User: A glutamate on one of the target's helices sits between the charges of two binder arginines, in an otherwise largely hydrophobic site. The target is a glyoxalase/fosfomycin resistance/dioxygenase domain-containing protein from Actinomycetes, and the binder is a nanobody, numbered sequentially along its chain.

Target: MSLDLIVVYTSRLDACHEFYASLGLTLVRERHGSGPEHYAATLADGTVVELYPARPDRLTGYLRLGLVLAADSPLPRGRHLLTDPDGRSVDVRVG

Starting nanobody: QVQLVESGGGLVQPGGSLRLSCAASGIDILVSRAGWYRQAPGKQRELVARSFLNLPPKYADSVKGRFTISRDNDKSTVYLQMNSLKPEDTAVYYCNIVDFGTARGLPQDSWGQGTQVTVSS

A model of the two together, with the target as the first chain:
């Protein structure tokens, strides 16, 4: 079993895009049919992560993510606990 | 308590240069988005420059090639180098820092009190 897709619903799409892009995710802007603009990134293991706009009653809410970044990250080697624009914990490990 | 103290503003002739500094205390600016904004009388505050981790620095079109944002993370200080200054650059300049390194809920958004830059002959 492997993770194929995770969708993070947010009312702060642009802020979340900037935050996750700042960590090194290559987020591609997408729009399918008449649906809303959203962002997608494919991780090194093939997992797709989407940032998707939603109303407050459909937000993903609290979620803790563990991300492993490449050694060329601007963050020092080791572990960093960050908070994304929606208050989610993002546990980052570098190198 | 987060405190942001801007310095380096003043009166300068057109074509001159200034370097603004924003000394931050109470936060680690490494995992922060740092920015400079400006507001001229009767106008809305506008983004001038922004720096955030892996992202290329963002600049207002009116200042590209003339202004450079930089930071010294060890000194918790953000800089704005302003070259080839024009009268249109006259404004109060504000430092903004958004700290994503806190584990106590939402990221903390902090602003300085501003420093005046006046460009006139």
């Amino acid at each position: 079993m492997s993770l194929d897709l995770i969708v993070v619903y947010t009312s702060r799409l642009d802020a979340c895009h900037e935050f996750y892009a700042s960590l090194g995710l290559t987020l591609v802007r997408e729009r399918h049919g008449s649906g809303p603009e959203h962002y997608a990134a494919t991780l090194a293991d093939g997992t797709v992560v989407e940032l998707y706009p939603a109303r407050p009653d459909r937000l993903t809410g609290y979620l803790r993510l563990g991300l492993v970044l490449a050694a060329d990250s601007p963050l020092p080697r080791g572990r960093h606990l960050l908070t994304d624009p929606d208050g989610r914990s993002v546990d980052v490990r570098v190198g | 308590q987060v405190q942001l103290v801007e310095s380096g503003g003043g009166l300068v002739q057109p074509g001159g240069s200034l370097r603004l500094s924003c000394a931050a205390s109470g936060i680690d600016i490494l995992v922060s988005r740092a920015g400079w904004y400006r507001q001229a009388p009767g106008k809305q505050r506008e983004l001038v420059a922004r720096s955030f981790l892996n992202l290329p620095p963002k600049y207002a079109d009116s200042v590209k090639g003339r202004f450079t944002i930089s930071r010294d993370n060890d000194k918790s200080t953000v800089y704005l180098q302003m070259n080839s200054l024009k009268p249109e650059d006259t404004a109060v300049y504000y430092c903004n820092i958004v700290d994503f390194g806190t584990a106590r809920g939402l990221p903390q958004d902090s602003w300085g009190q501003g420093t005046q830059v006046t460009v006139s002959s």

How do they meet?

Advisor: All structures and outcomes here are computed, and none has been checked by experiment. The glutamate is target E18, forming salt bridges with binder R33 and R50. The binder's CDR2 loop covers that helix, CDR1 lies against target L75, P76 and L82, and CDR3 follows the strand around target T83. This is the first template, the best design so far, on which edits are made.

User: Does the design with N54→V, G105→Y and P107→Q lose affinity?

Advisor: Yes, a large loss is predicted, with no reliable binding pose. In the template, binder N54 hydrogen-bonds to target S22, G105 skims T83 and G87, and P107 rests on T83 through P85. Valine lacks the hydrogen-bonding amide, tyrosine needs room and glutamine frees the backbone, so any could be responsible.

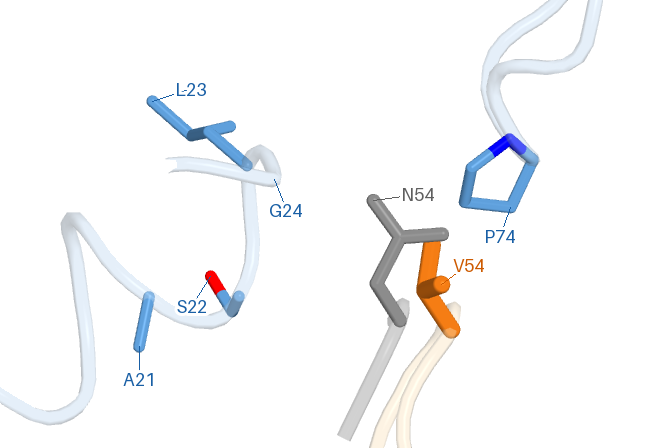
N54→V overlaid on the template pose near target S22 and P74, with the old side chain gray, the new orange and target residues blue. In every panel, a dashed line is a polar contact in that particular model; the text follows the consensus of the predictions, so the two can differ.

User: How does L53→Y with L55→K compare with the template?

Advisor: It falls far short in the predictions, and its placement is uncertain. In CDR2, L53 lies against target S22, P74 and L75, and L55 against A21 and S22. A larger ring and a charge may suit these compact contacts poorly.

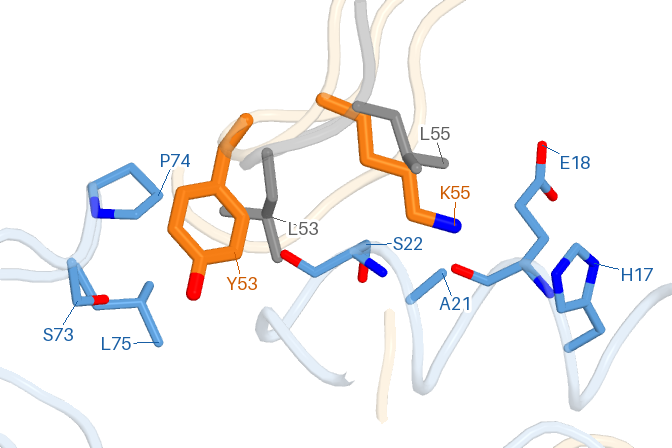
L53→Y and L55→K overlaid on the template pose near target A21, S22, P74 and L75.

User: Do A34→V and L106→I impair binding?

Advisor: No, predicted binding improves, and this becomes the template. Binder position 34 has no lasting target contact either way. In CDR3, L106 touches target D86, while the differently branched isoleucine meets R12. That exchange does not clearly explain the gain.

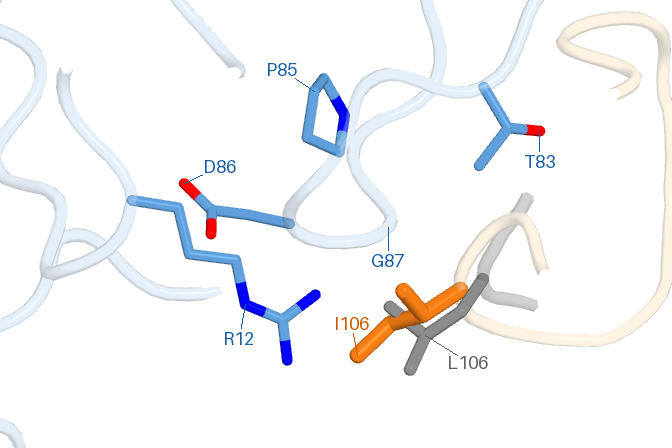
L106→I beside target R12, P85 and D86.

User: Does the F52→L, F100→L design lose affinity?

Advisor: Yes, heavily by prediction, and no dependable pose emerges. Binder F52 covers target E18, F19 and S22, while F100 meets F19 and P85. Leucines stay hydrophobic but probably cannot replace the broad aromatic faces around F19.

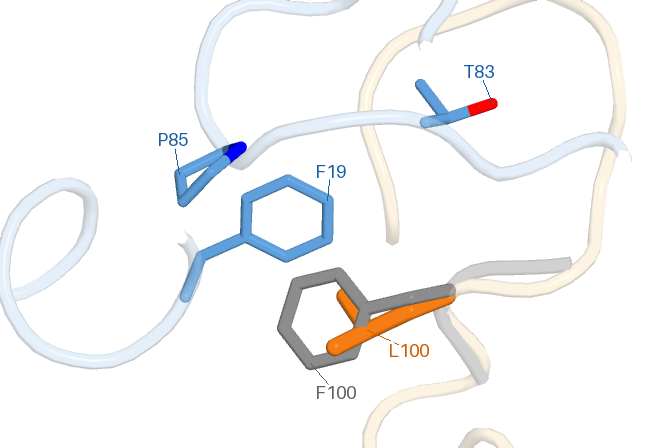
F100→L near target F19, T83 and P85.

User: How does the design with V31→L, N54→A and T102→V compare?

Advisor: It is predicted to outperform the template and replaces it. In CDR1, the longer L31 keeps target L82 and adds L75. A54 gives up asparagine's side-chain hydrogen bonds but keeps the backbone bond to target S22. V102 trades threonine's bonds to target L81 for packing and a backbone bond with T83. Binder L53 slips off P74. Extra hydrophobic contact may help, though no single edit can be credited.

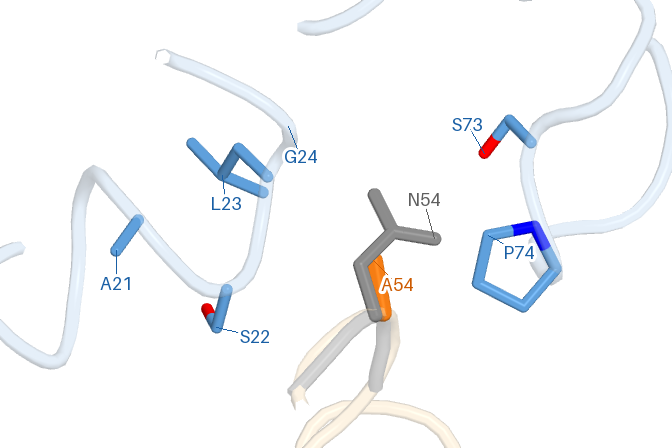
N54→A beside target S22, L23 and P74.

User: Do L30→F and L53→P impair binding?

Advisor: Yes, modelled binding suffers badly, with no trustworthy pose. Binder L30 sits on target L75 and P76, and L53 on S22 and L75. Phenylalanine may crowd this patch, and proline may distort CDR2.

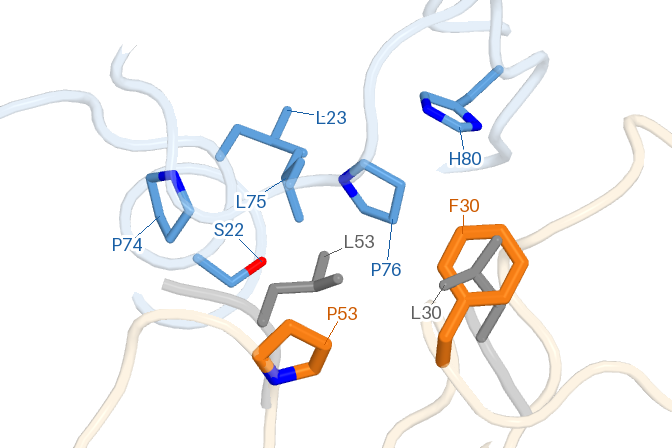
L30→F and L53→P near target S22, L75 and P76.

User: Does the design with L30→I, F100→W and I106→V lose affinity?

Advisor: Yes, the expected loss is large and the pose unresolved. In this template, binder I106 touches target P85 and D86, next to F100 on F19 and P85. Tryptophan may be too big there, although the altered branching at position 30, against target L75, could also matter.

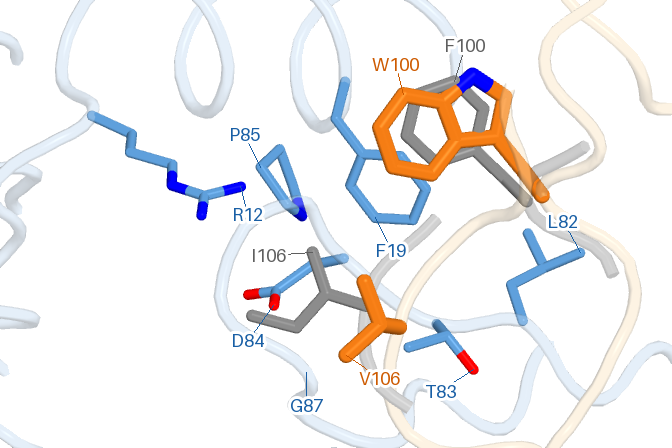
F100→W and I106→V near target F19, P85 and R12.

User: How does the combination L30→T, R50→G and A54→P compare?

Advisor: Its predicted affinity falls far below the template's. Binder G50 loses the salt bridge to target E18, and a new one from binder K58 does not rescue the design. T30 keeps target P76 but loses L75. P54 touches S22 and P74 but, lacking an amide hydrogen, drops the backbone bond. Binder L31 also leaves L82, and L53 leaves S22 and L75, so the damage is widespread.

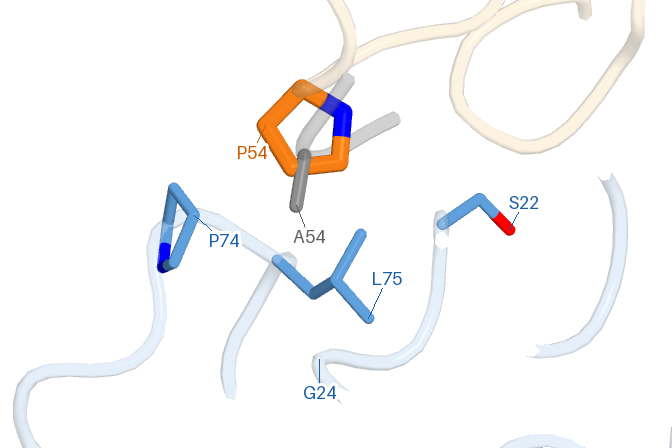
A54→P beside target S22 and P74.

User: Do A54→Y, L55→T and V102→Q impair binding?

Advisor: Yes, predicted binding weakens. Binder Y54 adds packing along target S22 through G24 and hydrogen bonds to S73. T55 bonds to S22 but loses A21, Q102 keeps its backbone bond to T83 without the packing, and F52 leaves E18. The new polar contacts apparently do not repay the lost packing.

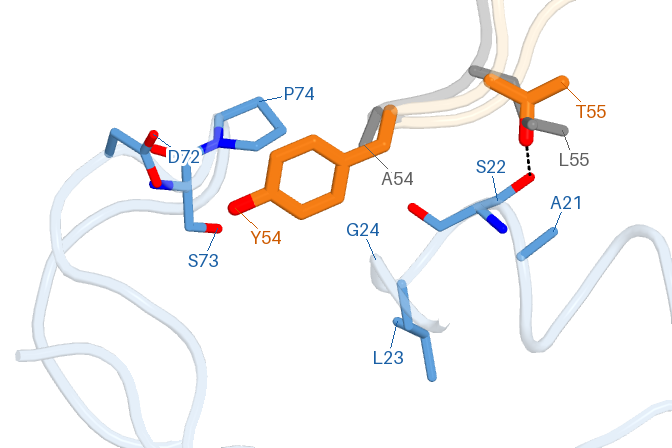
A54→Y and L55→T near target A21, S22, S73 and P74.

User: Does the A54→N, G105→L design lose affinity?

Advisor: Yes, it is predicted to bind less well. Binder N54 keeps the backbone bond and adds packing on target S22, without regaining its side-chain bonds. L105 only grazes T83, and neighbouring I106 loses D86, so the added bulk seems to buy little.

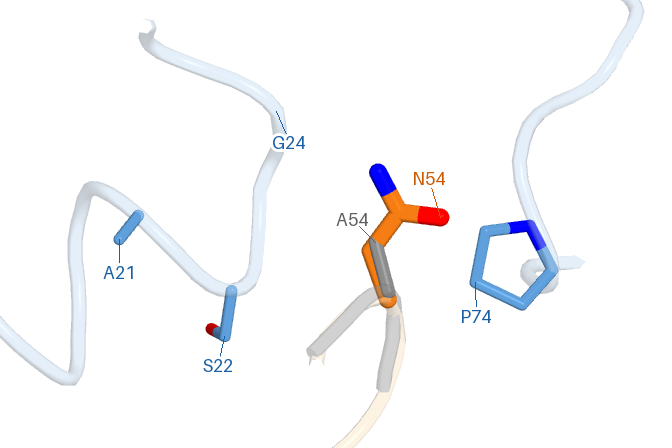
A54→N beside target S22 and P74.

User: How does the design with L31→V, L55→V and I106→K compare?

Advisor: It trails by a wide margin in predicted affinity. Binder V31 loses target L75, V55 keeps A21 and S22, and K106 touches D86 without a salt bridge while losing P85. Binder L53 regains P74, but F52 leaves E18. Thinner packing may contribute, though these modest shifts do not fully explain the drop.

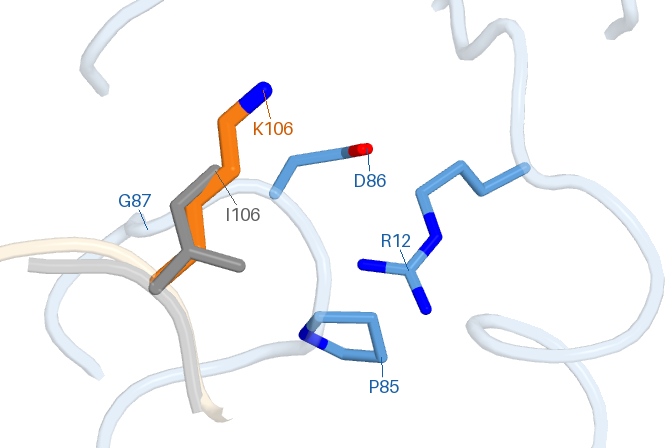
I106→K near target R12, P85 and D86.

User: Do L30→M and I106→V impair binding?

Advisor: No, predicted binding is about the same, and the template stays. Flexible, hydrophobic M30 covers target L75 and P76 as leucine does. The shorter V106 keeps D86 and loses P85 at little apparent cost.

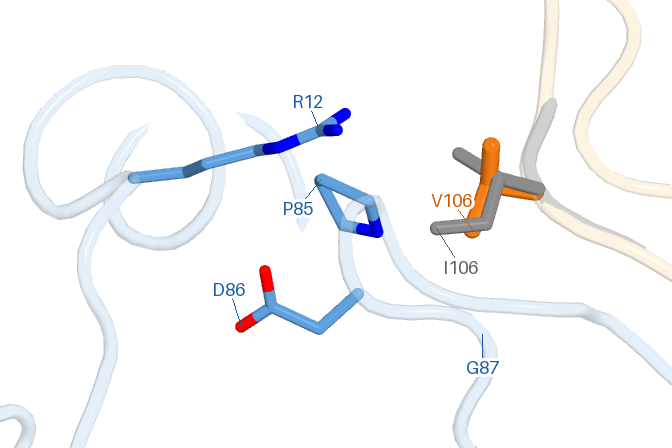
I106→V near target P85 and D86.

User: Does the design with L31→V, F52→I and I106→G lose affinity?

Advisor: Yes, the predicted loss is severe, with no settled pose. All these edits shrink side chains: L31 on target L75 and L82, F52 on E18, F19 and S22, and I106 on P85 and D86. Removing the ring from the helix is a plausible cause, but it is not isolated.

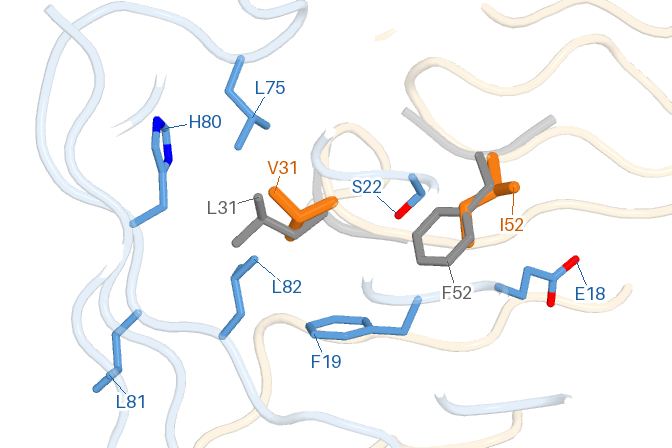
F52→I and L31→V near target F19, S22, L75 and L82.

User: How does the combination L30→Y, F100→L and G101→S compare?

Advisor: It is computed to be far weaker and cannot be placed reliably. Tyrosine adds bulk where L30 meets target L75 and P76, leucine removes the ring facing F19, and serine restricts a glycine that brushes L81. Both designs with L100 fare badly, though each carries other edits.

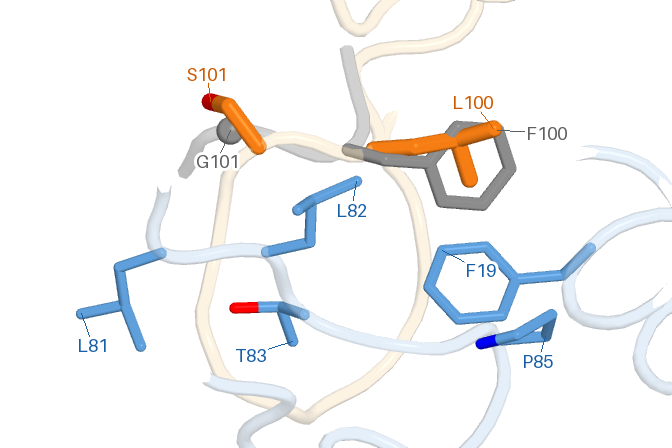
F100→L and G101→S overlaid on the template pose near target F19, L81 and P85.

User: Do L53→E and I106→G impair binding?

Advisor: Yes, greatly in the predictions, leaving no credible pose. Glutamate puts a charge where binder L53 meets target S22 and L75, probably a costly place to bury one. Glycine removes the side chain touching P85 and D86.

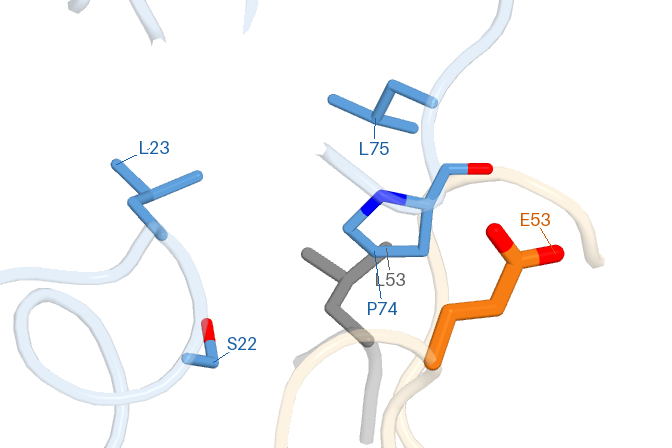
L53→E overlaid on the template pose near target S22, P74 and L75.

User: Does the L31→Y, I106→G design lose affinity?

Advisor: No, predicted affinity is roughly preserved, and the template is kept. Binder Y31 retains target L75 and L82 and adds packing and a hydrogen bond with H80. G106 only skims T83 and G87, and binder P107 leaves T83. Unless tyrosine is compensating, glycine is tolerated here, which points to the other edits in the earlier G106 designs.

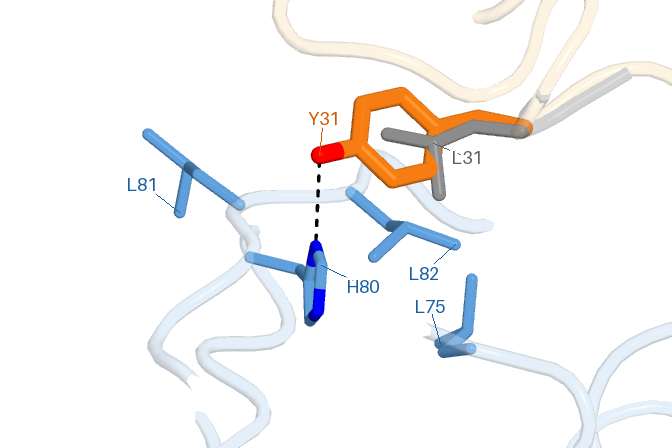
L31→Y beside target L75, H80 and L82.

User: How does the design with D28→N, F100→Y and A103→L compare?

Advisor: It outperforms the template in predicted binding and is carried forward. Binder Y100 keeps phenylalanine's packing on target F19 and P85 and its backbone bond to T83. Position 28 loses a charge but stays clear of the target, and L103 brushes L81, where alanine has no stable contact. These contacts leave the gain largely unexplained.

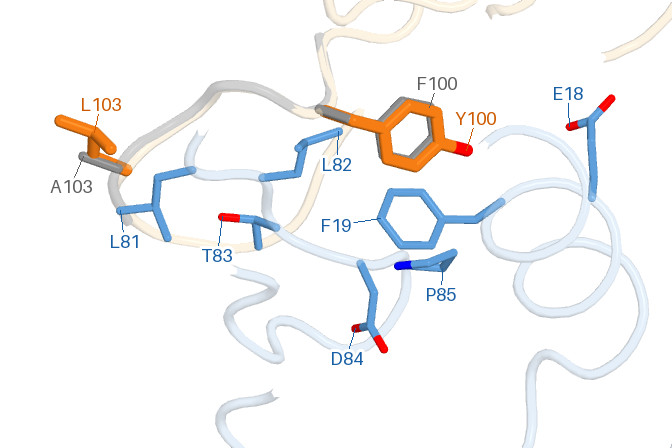
F100→Y and A103→L near target F19, L81, T83 and P85.

User: Which design is best overall?

Advisor: That last one, with far better predicted binding than the start and a confidently modelled interface. It carries D28→N, V31→L, A34→V, N54→A, F100→Y, T102→V, A103→L and L106→I.

Final nanobody: QVQLVESGGGLVQPGGSLRLSCAASGINILLSRVGWYRQAPGKQRELVARSFLALPPKYADSVKGRFTISRDNDKSTVYLQMNSLKPEDTAVYYCNIVDYGVLRGIPQDSWGQGTQVTVSS

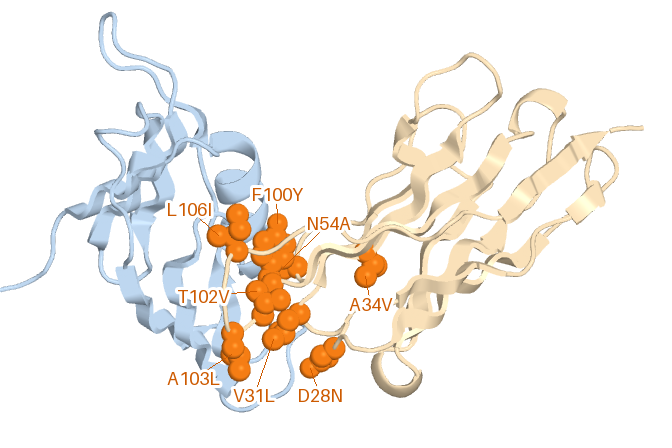
The final complex, target pale blue and binder pale orange, with side chains that differ from the start as orange spheres.

User: What does this target want from a binder?

Advisor: The predictions favor aromatic rings around target F19, with phenylalanine at binder position 52 and phenylalanine or tyrosine at 100, alongside R33 and R50 pairing with target E18. They favor hydrophobic cover for target L75 and its neighbours: leucine or methionine at binder 30, leucine or tyrosine at 31, and leucine at 53. Binder L55 suits target A21 and S22, and alanine suffices at 54 to keep the backbone bond to S22. Along the strand, binder V102 and P107 sit on target T83, while position 106 looks more forgiving.

The poorer designs come from combined edits, so the cautions are inferences. The predictions disfavor aliphatic replacements for either ring, tryptophan at binder 100, rings at 30, charges at 53 or 55, prolines at 53 or 54, bulk at 105 and loss of R50.